# Designing a minibinder against a YozE SAM-like domain-containing protein

Target sequence: MTENTHPIEDHAKALADDNRFCEWLDAIDALDSGWPHSHYTARRWIEDQCDVESLGRLATDPVAAASLHQIARRFAVWDKNQELDL

Starting binder: SPGEEKRRFLAWGRRLAPRVVARARRRGYSSELAHDVADKYGRELRQLWRQGVSDDRIVDLVIEAVARHA

Folding the sequences together gives this model.
């Protein structure tokens, strides 16, 4: 089981490294400053929203995992709507 | 308009951030620290940008702030 915990952690890491995800966070004003998100601040945002100290906790905390899945769905909706604007 | 100014600031910040990170790395600081410090001072950076302070001066100020947080 532990060697199979990484898919959700890998998913969260992929979101934080995704420039489109960072653009989404910019669009929803996730930072008060207005400064653009980096993959570092996006990772911290995910950790904060999921109430975890590290993304590794997603594999063992079902409440945090559910939060990540909701984040991913909200992003997917936004991202699809941007494609329709093309 | 406020929305247009925000988009322009974001576009500028995306162009400036690699310069901040590159300068920080040459000084021996991590990319993570440089990103975190620039984010922490985002409101101040927006004010300086709005006032027309040069990009080079703003990078200098961010690196000074990075050094204080190292």
């Amino acid at each position: 089981m532990t060697e199979n915990t990484h898919p959700i952690e890998d998913h969260a890491k992929a979101l934080a490294d995704d420039n489109r995800f960072c653009e989404w966070l910019d669009a929803i004003d996730a930072l008060d400053s207005g400064w653009p998100h980096s993959h570092y601040t996006a990772r911290r945002w995910i950790e904060d929203q999921c109430d975890v100290e590290s993304l590794g906790r997603l594999a063992t905390d079902p409440v945090a995992a559910a939060s990540l899945h909701q984040i991913a769905r909200r992003f997917a909706v936004w991202d699809k709507n941007q494609e329709l604007d093309l | 308009s406020p929305g247009e100014e925000k988009r322009r600031f974001l576009a500028w910040g995306r162009r400036l951030a690699p310069r901040v990170v590159a300068r920080a790395r040459r000084r021996g600081y991590s990319s993570e620290l440089a990103h975190d410090v620039a984010d922490k001072y985002g409101r101040e950076l927006r004010q300086l940008w709005r006032q027309g302070v040069s990009d080079d001066r703003i990078v200098d100020l961010v690196i000074e702030a990075v050094a204080r947080h190292a």

All structures and outcomes described here are computed predictions, without experimental confirmation.

## F9N+G13W

In the binder's first helix, Phe9 rests against target Gly34 and Trp35, while Gly13 grazes target Trp35 and Pro36. Under F9N+G13W, interaction with the target is predicted to be strongly disfavoured relative to the starting design. No reliable pose emerges. Lost aromatic packing or crowding at position 13 could be responsible.

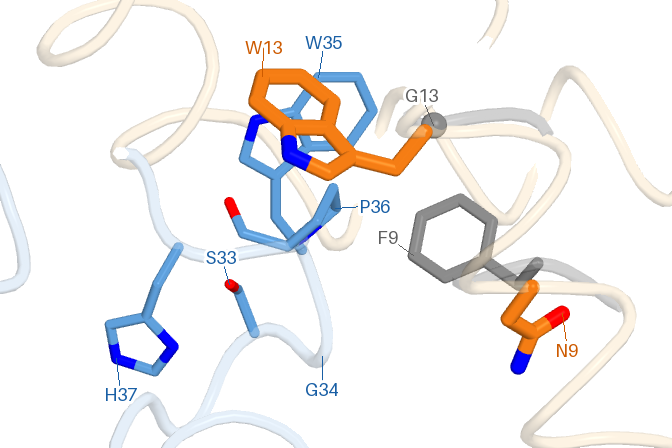
F9N+G13W laid onto the earlier pose near target Gly34, Trp35 and Pro36, with old side chains gray, new ones orange and target residues blue. Dashes in these pictures mark polar contacts in a single prediction; some don't hold up in repeat predictions, and the text doesn't count them.

## F9Y+L45F

Binder Phe9 and Leu45, the latter in the second helix, both touch target Trp35. With F9Y+L45F in place, predicted binding is weaker than for the running best. The pose is uncertain, but the space around that tryptophan may not accept both larger side chains.

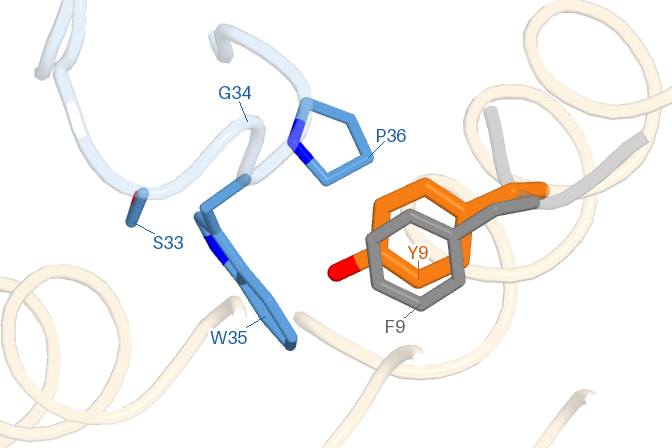
F9Y beside target Gly34 and Trp35.

## F9Q+L10S+D39L+R43F

Binder Phe9 meets target Gly34 and Trp35, Leu10 meets target Asp26 and Pro36, and Asp39 meets target Leu31 and Thr41. Binder Arg43 pairs with target Asp32 and touches Ser33. Edited at all four positions, the binder is expected to bind far less strongly. It cannot be placed reliably, perhaps because hydrophobic packing and a charge pair are removed together.

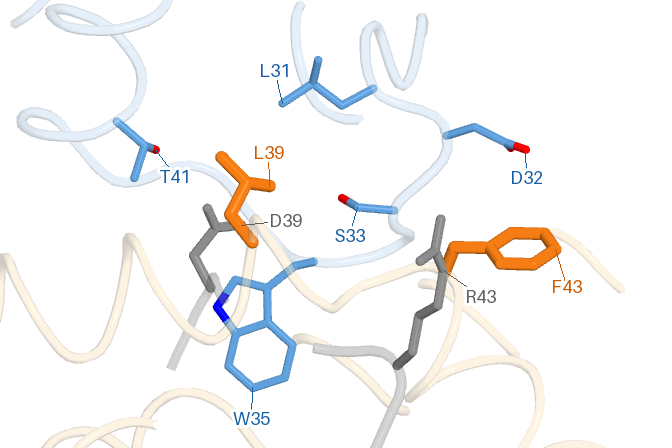
D39L+R43F near target Leu31, Asp32, Ser33 and Thr41.

## H35D+A38M

In the binder's second helix, His35 lies against target Ser38 and Tyr40, and Ala38 against target Trp35. What H35D+A38M produces is much tighter predicted binding, and this variant becomes the running best.

Binder Asp35 hydrogen-bonds to target Ser38, and the longer, flexible Met38 plausibly covers target Trp35 better than alanine can. Binder Asp39 trades contact with target Thr41 for a hydrogen bond to Ser33, while binder Glu32 loses its salt bridges to target Arg43 and Arg44. Neither change can be credited alone.

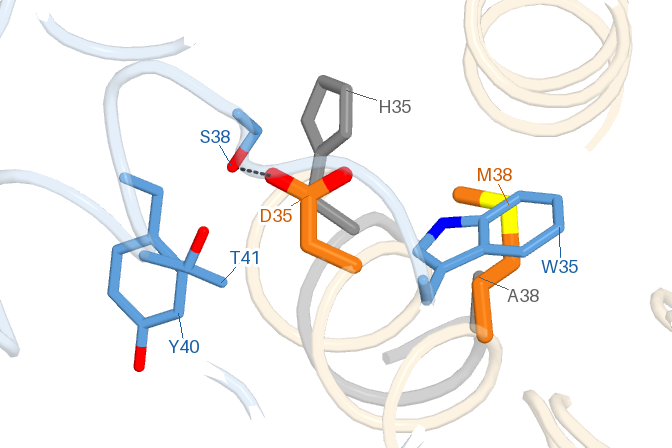
H35D+A38M with target Trp35, Ser38 and Tyr40.

## D36W+M38W

Binder Asp36 touches target Tyr40 and forms a salt bridge with target Arg44, while Met38 sits against target Trp35. When both become tryptophan, the modelled hold on the target is far looser. No dependable pose results, and two rigid indole rings may simply be too bulky here.

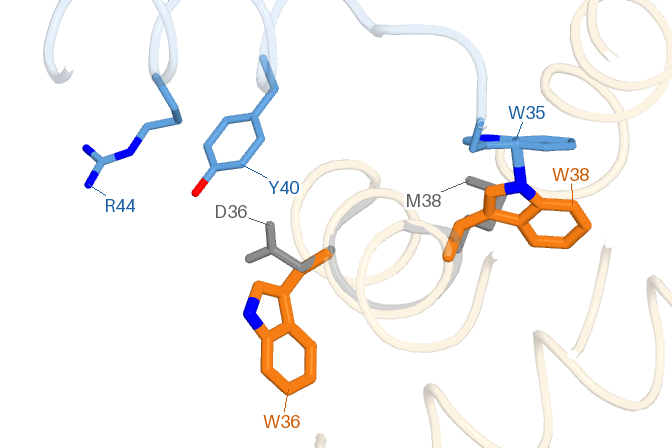
D36W+M38W near target Trp35, Tyr40 and Arg44.

## D36I+L45I

Isoleucine replaces binder Asp36, the partner of target Tyr40 and Arg44, and binder Leu45, a neighbour of target Trp35. Carrying D36I+L45I, the binder is predicted to attach less firmly. The new side chains still touch the two aromatic rings, but the salt bridge is gone, a possible cost in this setting.

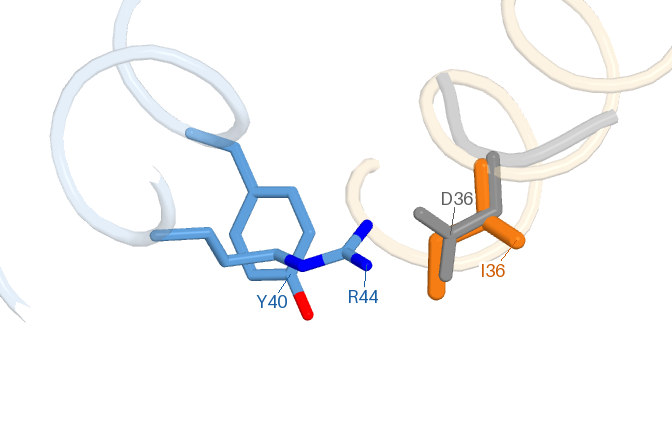
D36I beside target Tyr40 and Arg44.

## F9V+R14Y+D35H+D39S

Binder Phe9 touches target Trp35, and Arg14 pairs with target Asp26 while lying against Pro36. Binder Asp35 and Asp39 hydrogen-bond to target Ser38 and Ser33, respectively. Under this variant, the computed interaction is disfavoured.

Binder Val9 reaches only target Gly34, while Tyr14 hydrogen-bonds to target Asp26 and still meets Pro36. Binder His35 and Ser39 lack the aspartates' hydrogen bonds. The losses apparently outweigh contacts gained elsewhere, including that of binder Leu16 with target Trp35.

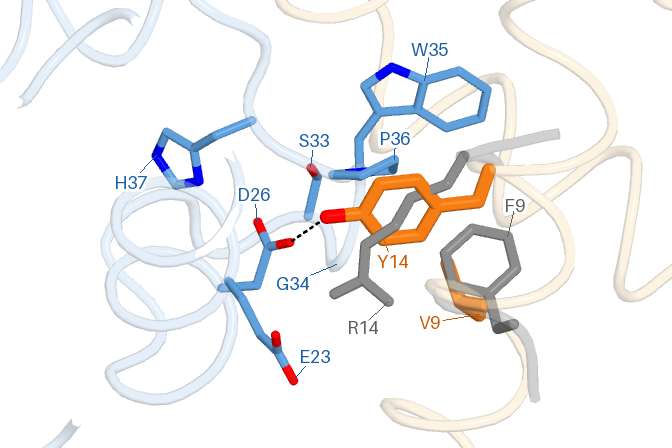
R14Y+F9V near target Asp26, Gly34, Trp35 and Pro36.

## P18A

Pro18, in the binder's first helix, makes no lasting contact with the target. With P18A in place, predicted binding is stronger than for the running best, and the change is carried forward. Ala18 has no lasting contact either, although binder Asp35 now touches target Tyr40. Proline lacks the amide hydrogen needed for helical hydrogen bonding, so the benefit may come indirectly from a more regular helix.

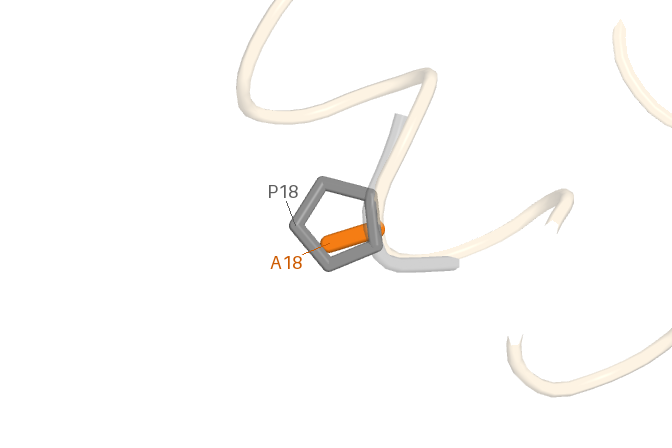
P18A, with no target residue near enough to draw.

## K6F+G13A

Binder Lys6 forms a salt bridge with target Asp29 and a hydrogen bond to the backbone of target Asp26. Binder Gly13 only brushes target Trp35 and Pro36. If edited by K6F+G13A, the binder is expected to bind much less strongly.

Binder Phe6 meets target Ala30 and Leu31 instead, and Ala13 presses against target Trp35 and Pro36. Binder Leu10, Asp35 and Asp39 all lose contacts. Even a methyl group at position 13 may shift the fit, though losing the lysine could also matter.

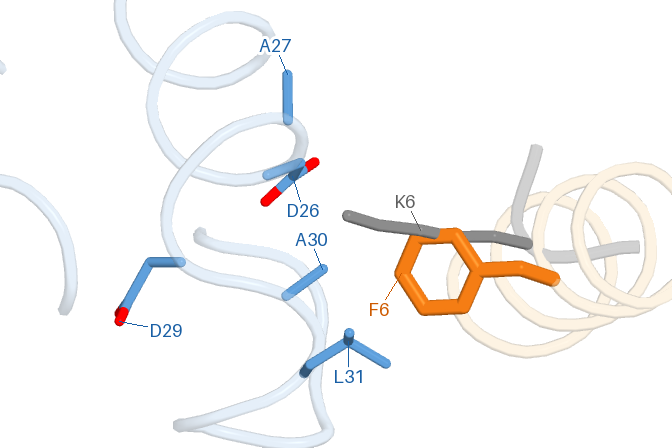
K6F near target Asp26, Asp29, Ala30 and Leu31.

## M38L+L45I

Binder Met38 and Leu45 both lie against target Trp35. M38L+L45I produces weaker binding in the prediction. Both replacements keep that contact, while binder Asp35 parts from target Tyr40. Branched leucine may follow the tryptophan ring less closely than methionine, but the two changes are not separated.

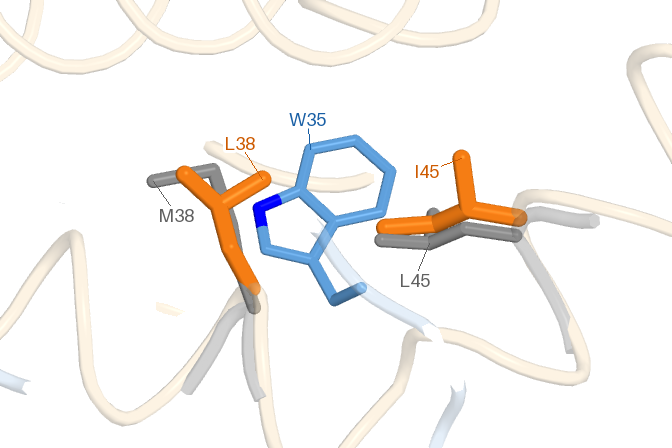
M38L+L45I around target Trp35.

## R14W+D36I+E44D+L45I

Binder Arg14 engages target Asp26 and Pro36, Asp36 engages target Tyr40 and Arg44, and Leu45 touches target Trp35. Binder Glu44 has no regular partner on the target. The predicted effect of changing all four is a tighter hold, making this variant the running best.

Binder Trp14 spreads over target Asn19, Cys22, Glu23 and Pro36 and hydrogen-bonds to Asp26. The isoleucines touch target Tyr40 and Trp35, while binder Asp44 stays unengaged. Binder Glu32 regains its salt bridge with target Arg43, and binder Lys6 loses its polar contacts. Since D36I+L45I is unfavourable in an earlier background, the broad indole is the likeliest source of the gain, though this variant does not isolate it.

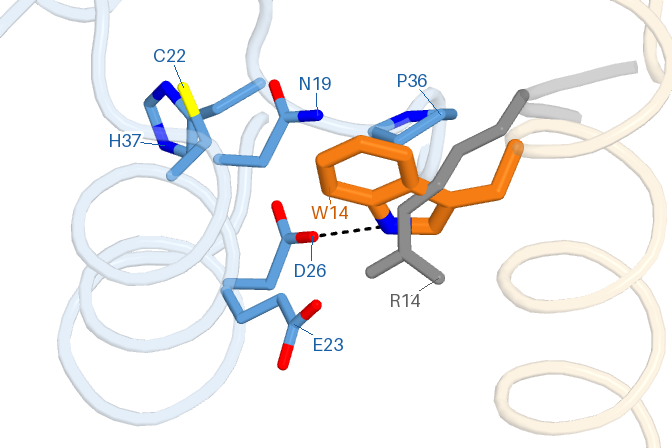
R14W with target Asn19, Cys22, Glu23, Asp26 and Pro36.

## D35H+G42P

Binder Asp35 touches target Ser38, and Gly42 skims target Ser33 and Trp35. Carrying D35H+G42P, the binder is expected to attach far less firmly. Binder His35 meets target Ser38 and Tyr40, and Pro42 meets target Ser33 and Trp35, yet binder Glu32, Ile36 and Arg43 lose contacts. Proline may distort the helix that carries them.

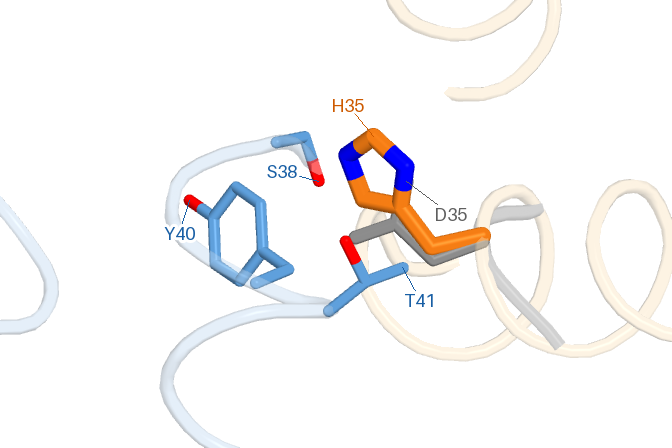
D35H near target Ser38, Tyr40 and Thr41, with the old binder laid onto the new pose.

## K6L+L10F

Binder Lys6 now only grazes target Ala30, whereas Leu10 rests on target Asp26 and Pro36. Under K6L+L10F, the modelled interaction is heavily disfavoured. With no trustworthy pose, crowding by the phenyl ring and loss of charge near an acidic patch remain conjectures.

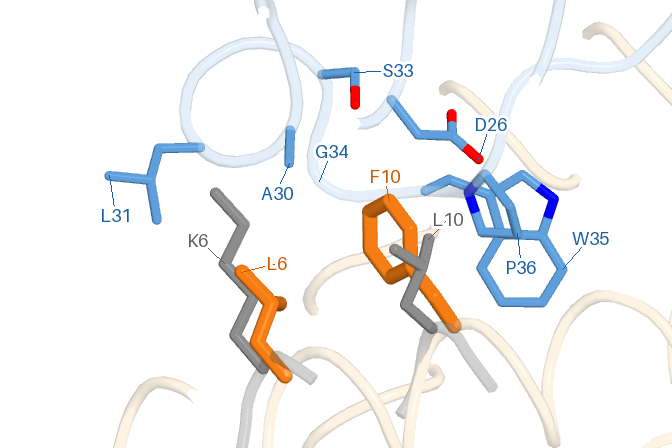
L10F+K6L near target Asp26, Ala30 and Pro36.

## F9E+D35H+M38Y+I45L

Binder Phe9, Met38 and Ile45 all contact target Trp35, and binder Asp35 contacts target Ser38. With the four changes in place, computed binding is much weaker than for the running best. The binder finds no convincing placement. A carboxylate and a bulky phenol probably suit the hydrophobic cluster poorly.

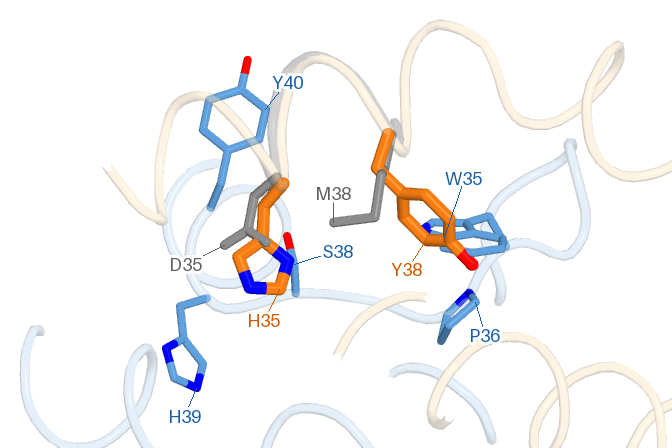
D35H+M38Y laid onto the earlier pose near target Trp35, Ser38 and Tyr40.

## F9S+M38I+R43H+R46T

Binder Phe9 and Met38 lie against target Trp35. Binder Arg43 touches target Ser33, whose backbone accepts a hydrogen bond from binder Arg46. Edited at these positions, the binder is predicted to bind far less strongly. Its pose is unresolved, but the shorter side chains may fail to reach either target residue.

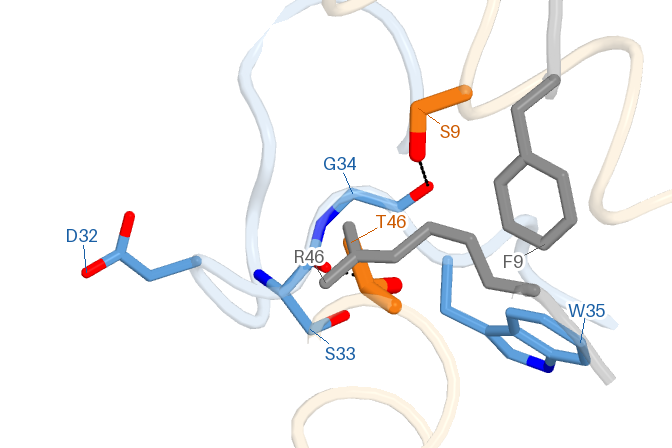
F9S+R46T near target Ser33, Gly34 and Trp35.

## F9P+G13N+I45T+R46M

Binder Phe9, Gly13 and Ile45 border target Trp35, and Arg46 bonds to the backbone of target Ser33. These changes produce much weaker predicted binding. No pose is reliable enough to show why, although proline can disrupt a helix, asparagine and threonine add polarity, and methionine's side chain cannot donate the hydrogen bond.

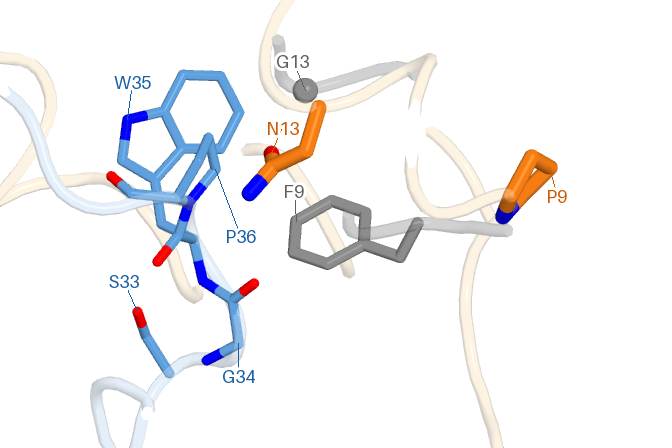
F9P+G13N laid onto the earlier pose near target Gly34, Trp35 and Pro36.

## W14K

Binder Trp14 covers target Asn19, Cys22, Glu23 and Pro36 and hydrogen-bonds to Asp26. With lysine there, the modelled hold is far looser. Binder Lys14 forms a salt bridge with target Asp26 and retains Pro36, but leaves the rest of the patch. A restored salt bridge between binder Lys6 and target Asp29 does not compensate. This single change suggests that broad packing matters more here than charge pairing.

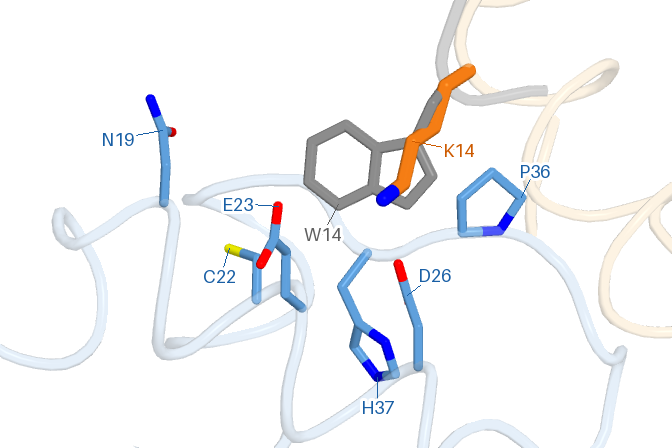
W14K with target Asn19, Cys22, Glu23, Asp26 and Pro36.

## The final design and what the target wants

The best design overall carries R14W+P18A+H35D+D36I+A38M+E44D+L45I. It has a confidently modelled interface and is predicted to bind far better than the starting binder.

Final sequence: SPGEEKRRFLAWGWRLAARVVARARRRGYSSELADIVMDKYGRDIRQLWRQGVSDDRIVDLVIEAVARHA

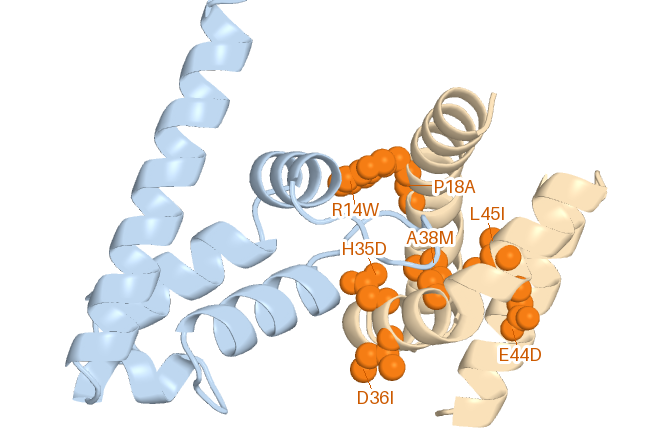
The final complex, with the target pale blue, the binder pale orange and side chains that differ from the start as orange spheres.

The predictions favour a hydrophobic cradle for target Trp35, built from binder Phe9, Trp12, Leu16, Met38 and an aliphatic residue at 45. Beside it, they favour binder Leu10 against target Pro36, and a tryptophan at 14 that both covers the target's helix and hydrogen-bonds to its Asp26. Alanine is preferred to proline at binder position 18, away from the interface.

The favoured rim is mostly polar. Binder Asp35 and Asp39 meet target Ser38 and Thr41, binder Arg43 and Arg46 meet target Ser33, and binder Glu32 pairs with target Arg43. Binder position 36 can touch target Tyr40 as either aspartate or isoleucine. Individual salt bridges appear negotiable, since improved variants give up several.

The predictions argue directly against lysine at binder position 14. On the less certain evidence of combined changes, they also discourage replacing binder Phe9, Leu10 or Met38, enlarging Gly13, and introducing proline into either contacting helix.